User: The site on large ribosomal subunit protein uL11 from Nocardia farcinica combines a proline-rich loop, exposed backbone groups and a helix bearing both greasy and charged side chains. How can a small binder cover the nonpolar parts while satisfying the polar ones?

The target is: MPPKKKKLAGIIKLQIQAGQANPAPPVGPALGQHGVNIMEFCKAYNAATESQRGNVIPVEISVYEDRTFDFKLKTPPAAKLLLKAAGVQKGSAEPHRNKVAKVTMDQVREIAKTKMEDLNANDIDQAAKIIAGTARSMGITVEA

The starting 63-residue minibinder is: RFRSREEFLRYVRRLMRMLKRNGEDLREAAEFMVFMASRKYGLSEEERERARRLFFEVVEELE

Predicted structure:
């Protein structure tokens, strides 16, 4: 293991569409405030996320005192994965009254597999229940 | 997204000034942004070259 010699100067949290990072706001100004090389980040993020185009990928950027950075990709929030699967832009303001879309249980399981590392769940069935609950809270019907 | 050439150039100038203050290579940044715009909007080769000329007009203005 490398020794932990670098001191953390800040953390930048962004949600960027995979493969589409560029110096425009909010990415450029956020990185520029910390003196981080904006172009280096955009190229690295886009390379790391190219296979996931079509998704919004949260990124946590650790900035160090020497103005170097590391970043860690996170899985998209379950709510965003569900909206994409259901083909809608946003959930319902009144989920119990106004169902806005539907997904299948197979789609729920695929999302659950993607989120397993981020969920505090012991198996796929438990993870799927969590994802299904999120869908219902958004006004998305889960079909068998 | 942009209604006019002047609105686009105003946006590009603002962005390039920020990049210059951050010590970025403006020519590299311009090429990158032209590439990204081409992918996002599906630009033809002619459209891409027009966009490139506008970005580099700003780069030369700031150098």
């Amino acid at each position: 293991m490398p020794p932990k010699k670098k001191k953390l100067a800040g953390i930048i949290k962004l949600q960027i569409q995979a493969g589409q990072a560029n110096p425009a706001p909010p990415v450029g100004p956020a990185l520029g405030q910390h003196g981080v090389n904006i172009m280096e980040f955009c190229k690295a993020y886009n390379a790391a996320t190219e296979s996931q185009r079509g998704n919004v990928i949260p990124v946590e950027i650790s900035v160090y005192e020497d103005r170097t950075f590391d970043f860690k990709l996170k899985t998209p929030p379950a709510a965003k994965l569900l909206l994409k699967a259901a083909g809608v832009q946003k959930g319902s303001a009144e989920p119990h009254r106004n169902k806005v879309a539907k997904v299948t249980m197979d789609q729920v399981r695929e999302i659950a597999k993607t989120k397993m590392e981020d969920l505090n769940a012991n198996d796929i069935d438990q993870a799927a229940k969590i994802i299904a609950g999120t869908a219902r809270s958004m006004g998305i019907t889960v079909e068998a | 997204r942009f209604r006019s050439r002047e609105e686009f150039l105003r946006y590009v100038r603002r962005l390039m000034r920020m990049l210059k203050r951050n010590g970025e290579d403006l020519r590299e940044a311009a090429e990158f942004m032209v590439f990204m715009a081409s992918r996002k909007y599906g630009l033809s080769e002619e459209e891409r070259e027009r966009a490139r000329r506008l970005f580099f007009e700003v780069v030369e203005e700031l150098e």

Expert: It has to balance packing against the cost of taking polar groups out of water. Every structure and change in binding described here is computed, with none measured. Each step modifies the parent sequence, meaning the best design so far.

User: What happens with glutamine in place of Met36, which rests against target Gln20 from the binder's second helix?

Expert: The prediction hardly moves, so the parent sequence stays. Glutamine only grazes target residues 19 to 22 and Asn46, suggesting that the methionine contact contributes little.

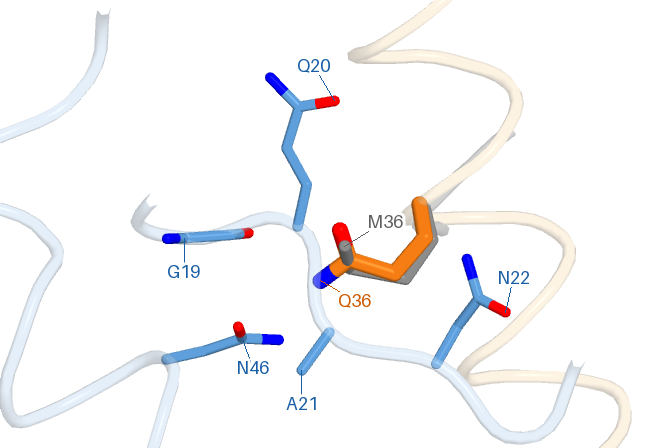
Glutamine (orange) in place of Met36 (gray), with target Gly19, Gln20, Ala21, Asn22 and Asn46 in blue. Dashes in these pictures mark polar contacts in a single prediction; a bond that most other predictions lack is treated as absent in the text.

User: In the first helix, Leu15 touches target Pro23, and Leu19 touches Pro23 and Ile38. What about isoleucine in place of both, with alanine in place of Glu7 and glycine in place of Phe35, two residues without lasting target contacts?

Expert: The combination comes out about level and is dropped. Both isoleucines preserve the leucine contacts, and Ile15 adds target Ala24, so similarly sized hydrocarbons appear to fit.

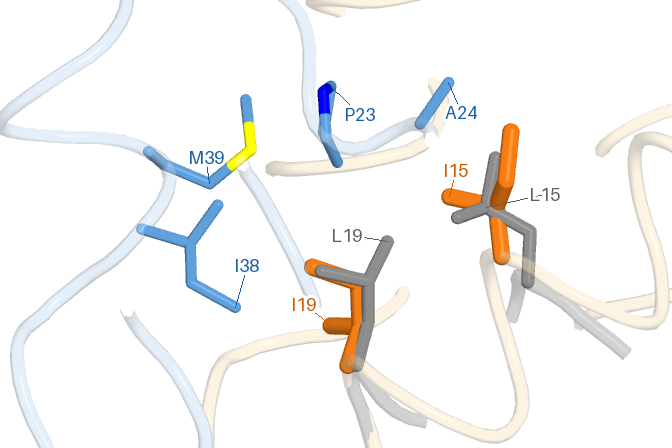
Isoleucine in place of Leu15 and Leu19, with target Pro23, Ala24, Ile38 and Met39.

User: And tyrosine in place of Leu43, a binder loop residue outside the interface?

Expert: The modelled interface is essentially unchanged, and leucine stays. Tyrosine finds no steady partner on the target either.

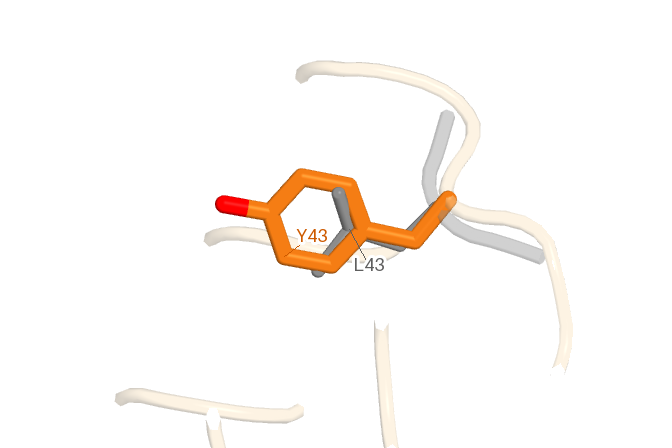
Tyrosine in place of Leu43, with no target residue close enough to draw.

User: What does tyrosine in place of Met36 do to the contact with target Gln20?

Expert: It roughly ties with the parent sequence and is not kept. Tyrosine lies against target Gly19, Gln20 and Asn46 and hydrogen-bonds to Asn46, but these extra contacts bring no predicted advantage.

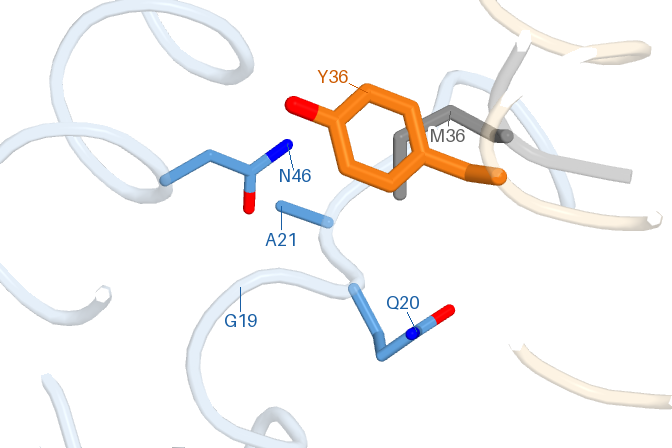
Tyrosine in place of Met36, with target Gly19, Gln20, Ala21 and Asn46.

User: How about tyrosine in place of Leu19, against target Pro23 and Ile38?

Expert: That comes out far behind in the prediction and is discarded. No reliable bound arrangement emerges, so its contacts are unknown. A large ring with a hydroxyl may not fit this nonpolar spot.

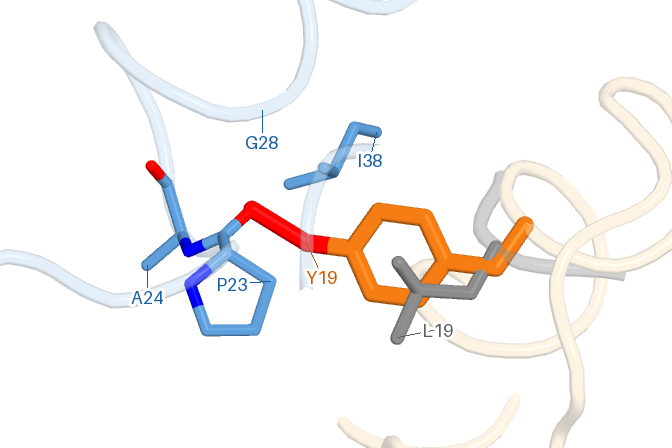
Tyrosine in place of Leu19, with target Pro23, Ala24, Gly28 and Ile38.

User: Phe32, on the second helix, spans target Asn22, Pro23, Met39, Cys42 and Lys43. What follows from aspartate in its place?

Expert: The prediction stays about even, and phenylalanine remains. Aspartate touches only target Lys43, forming a salt bridge, while binder Glu28 loses its own bridge to that lysine. The new pairing and shifts in first-helix packing may offset the missing ring.

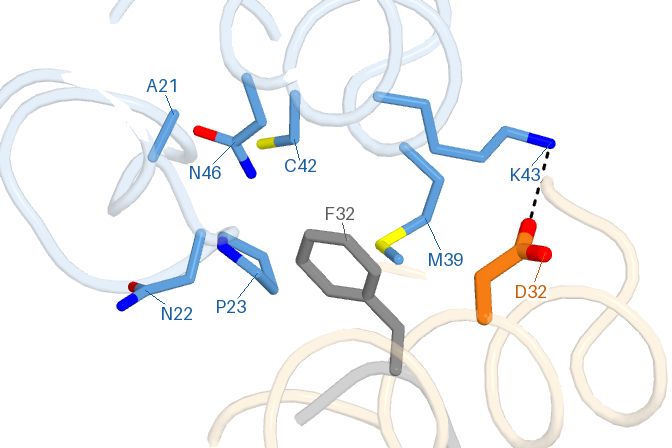
Aspartate in place of Phe32, with target Asn22, Pro23, Met39, Cys42 and Lys43.

User: What about phenylalanine in place of Leu15, which touches target Pro23?

Expert: The modelled interface deteriorates, so leucine is retained. The ring meets target Ala24 instead of Pro23, and several other contacts shift. It is probably too bulky to sit where leucine does.

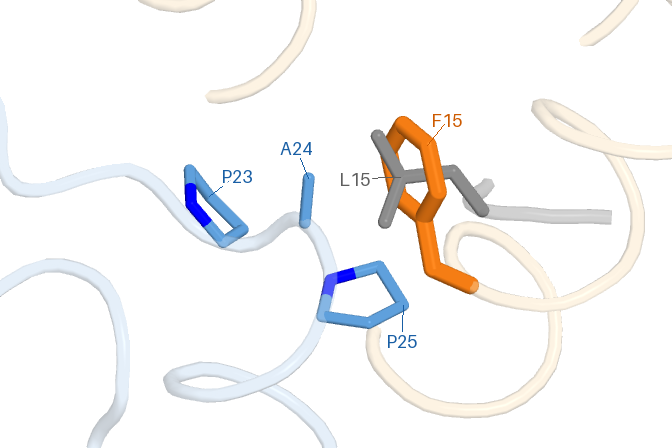
Phenylalanine in place of Leu15, with target Pro23, Ala24 and Pro25.

User: And tyrosine in place of Phe32, which reaches both the target's loop and its helix?

Expert: This step falls slightly behind in the prediction and is left out. Tyrosine keeps target Met39 and Lys43 and hydrogen-bonds to Asn46, but leaves target Asn22, Pro23 and Cys42. Satisfying the hydroxyl may pull the ring off the loop.

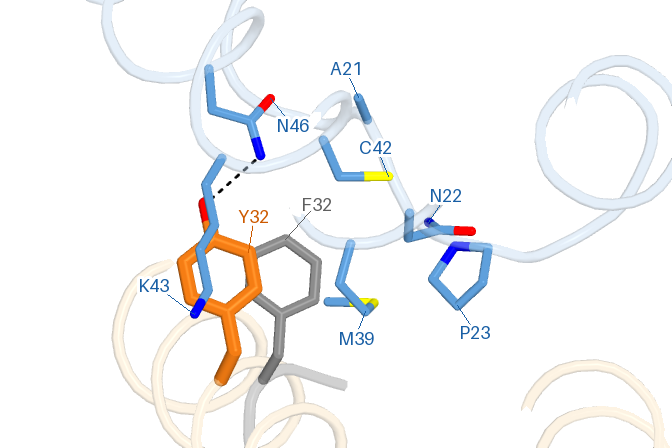
Tyrosine in place of Phe32, with target Pro23, Met39, Cys42, Lys43 and Asn46.

User: Glu24, in a binder loop, touches target Asn37 and Ile38 and hydrogen-bonds to the Ile38 backbone. What does valine in its place do?

Expert: It comes out behind in the prediction, and glutamate stays. Valine touches target Ile38 and Met39, but the hydrogen bond disappears, as does one from binder Asn22 to the target Val36 backbone. Greasy contact apparently cannot substitute for these bonds.

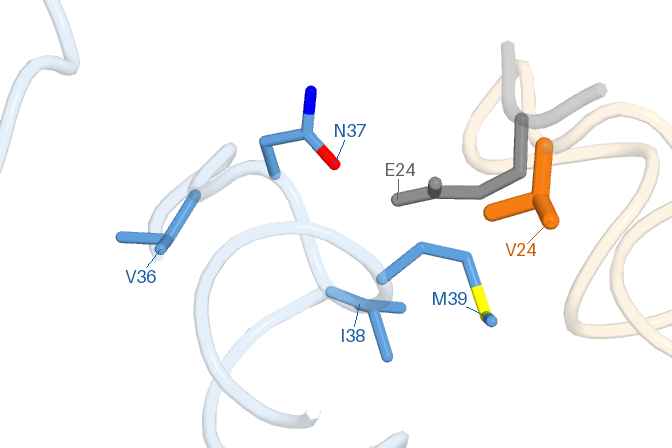
Valine in place of Glu24, with target Val36, Asn37, Ile38 and Met39.

User: Consider methionine in place of Leu19, beside target Pro23 and Ile38. What if it comes with lysine in place of Arg3, threonine in place of Ser4 and tyrosine in place of Leu43, all outside the interface?

Expert: There is little predicted difference, and none is carried forward. Methionine keeps both contacts and adds target Met39, consistent with room for a flexible nonpolar chain.

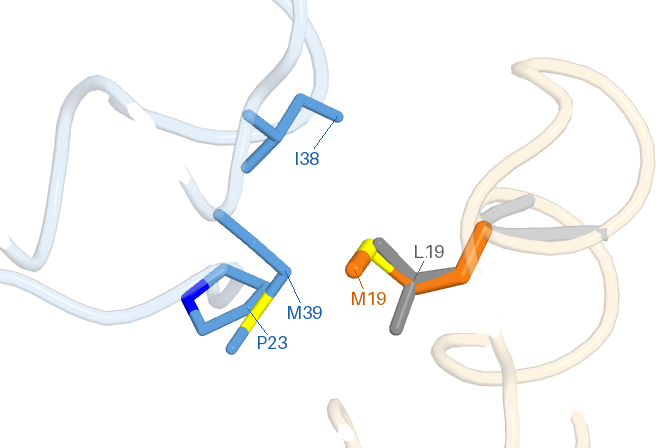
Methionine in place of Leu19, with target Pro23, Ile38 and Met39.

User: What about asparagine in place of Met36, next to target Gln20?

Expert: The modelled interface holds level, leaving the parent sequence as it is. Asparagine hydrogen-bonds to the target Ala21 backbone, while binder Phe32 loses target Pro23. The gain and loss may cancel.

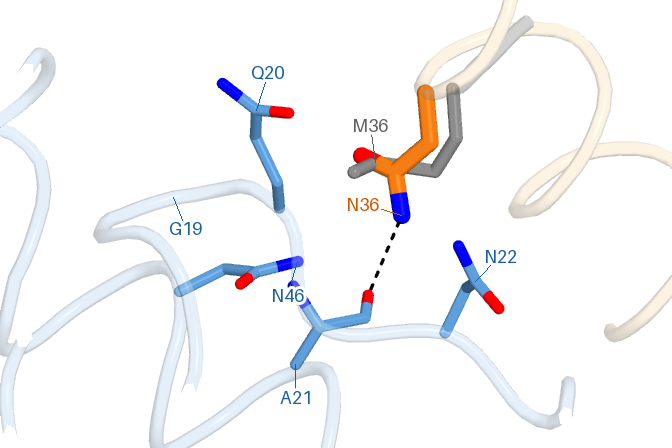
Asparagine in place of Met36, with target Gln20, Ala21 and Asn22.

User: Take isoleucine in place of Leu15 and Leu19, glutamine in place of Met36, and arginine in place of Glu49. The first three originals cover target Pro23, Ile38 and Gln20, while Glu49, on the third helix, has no steady contact. How does that fare?

Expert: The modelled interface improves, and this becomes the parent sequence. Ile15 touches target Pro23 and Ala24, and Ile19 holds Pro23 and Ile38. Gln36 meets target Asn22 and hydrogen-bonds to the Gly19 backbone, while Arg49 stays uninvolved. No single replacement can take the credit, and the first three have already appeared in neutral steps.

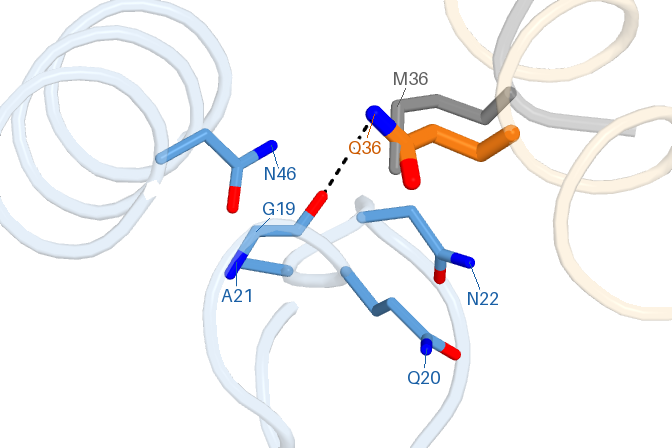
Glutamine in place of Met36, with target Gly19, Gln20, Ala21 and Asn22.

User: What about phenylalanine in place of Gln36, the partner of target Gly19 and Asn22? With it come lysine in place of Arg3, methionine in place of Ala37 and alanine in place of Val58, all at noncontacting positions.

Expert: Together they come out behind in the prediction and are dropped. Phe36 touches target Gln20 and Asn22 without the backbone bond, while Ile15 loses target Pro23 and Ile19 loses target Ile38. Those losses may matter, but their cause is not isolated.

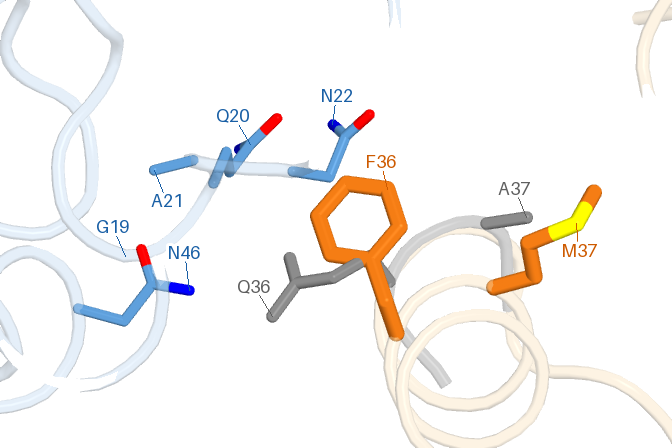
Phenylalanine in place of Gln36 and methionine in place of Ala37, with target Gly19, Gln20 and Asn22.

User: And arginine in place of Glu60, a third-helix residue with no target partner?

Expert: Reversing the charge leaves the prediction much the same, so it is not adopted. Arginine also makes no lasting contact.

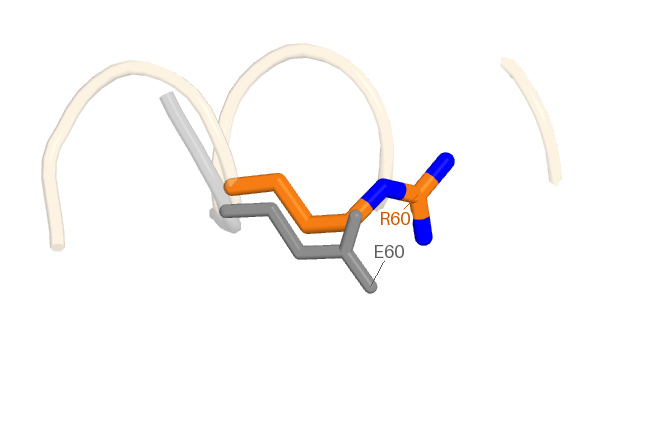
Arginine in place of Glu60, with no target residue close enough to draw.

User: Tyr11, on the first helix, only brushes target Ala24 and Pro25. What happens with phenylalanine in its place?

Expert: It comes out slightly ahead in the prediction and joins the parent sequence. The ring settles against target Ala24, perhaps because it suits that methyl group better without a hydroxyl.

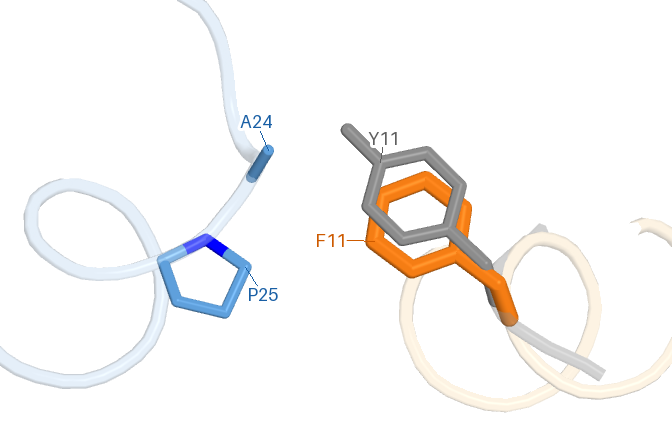
Phenylalanine in place of Tyr11, with target Ala24 and Pro25.

User: What about isoleucine in place of Phe32, which still contacts target Asn22, Pro23, Met39, Cys42 and Lys43?

Expert: The modelled interface deteriorates, and phenylalanine stays. Isoleucine retains only target Met39. It seems to lack the ring's reach and, unlike aspartate, cannot compensate with a salt bridge.

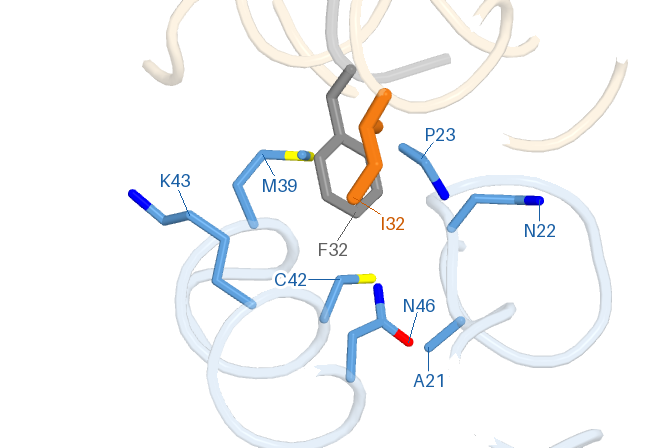
Isoleucine in place of Phe32, with target Asn22, Pro23, Met39, Cys42 and Lys43.

User: Ala37, on the second helix, has no steady target contact. How does methionine in its place do alone?

Expert: This replacement comes out ahead in the prediction and is kept, although it belongs to an earlier losing group. Met37 makes no steady target contact either, but binder Met33 now reaches target Asn22. The effect may be indirect, and the contacts do not settle it.

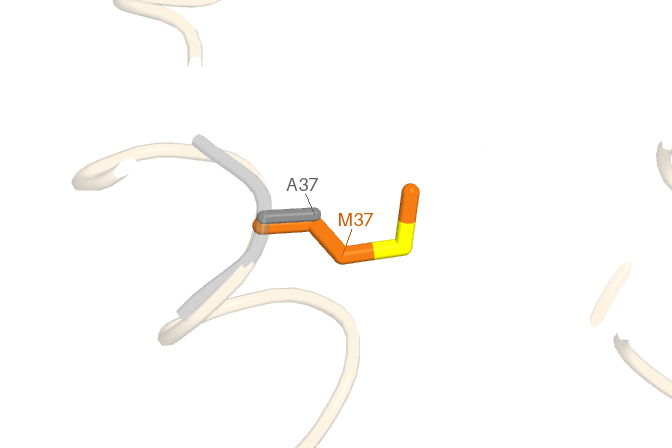
Methionine in place of Ala37, with no target residue close enough to draw.

User: Glu24 now touches target Asn37 and Ile38 and hydrogen-bonds to the backbone at Ile38 and Met39. What does valine in its place do here?

Expert: The modelled interface deteriorates sharply, so glutamate remains. Valine touches target Ile38 and Met39 without either bond. Binder Phe11 also loses target Ala24, and binder Met18 slips from target Pro23 and Gly28 to Pro25, suggesting that glutamate helps position the first helix.

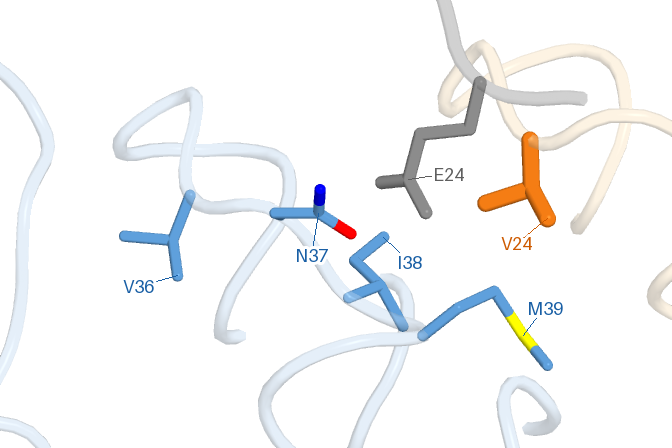
Valine in place of Glu24, with target Val36, Asn37, Ile38 and Met39.

User: Which design is best overall?

Expert: The best in the prediction is: RFRSREEFLRFVRRIMRMIKRNGEDLREAAEFMVFQMSRKYGLSEEERRRARRLFFEVVEELE

It carries Phe11, Ile15, Ile19, Gln36, Met37 and Arg49. It comes out far ahead of the start, with moderate confidence in its modelled interface.

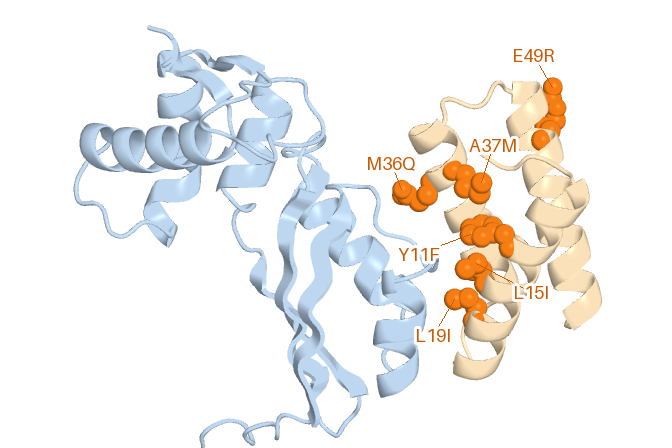
The final complex, with the target pale blue, the binder pale orange and side chains that differ from the start as orange spheres.

User: What does this target want from a binder?

Expert: The predictions favor nonpolar cover over target Pro23, Ala24 and Ile38, supplied by aliphatic chains at binder positions 15 and 19, alongside Met18 and a slightly preferred phenylalanine at 11. They also favor glutamate at 24, whose carboxylate can accept hydrogen bonds from the backbone where the target's helix begins.

Phenylalanine at 32 links the target's loop and helix, though aspartate is tolerated. Position 36 accepts several side chains, and methionine helps at 37 without steady target contact. Binder Asn22 bonds to the target Val36 backbone, and binder Glu28 and Arg39 pair with target Lys43 and Glu50, but no step tests these three directly.

The predictions argue against phenylalanine at 15, isoleucine or, more mildly, tyrosine at 32, and especially tyrosine at 19 or valine at 24.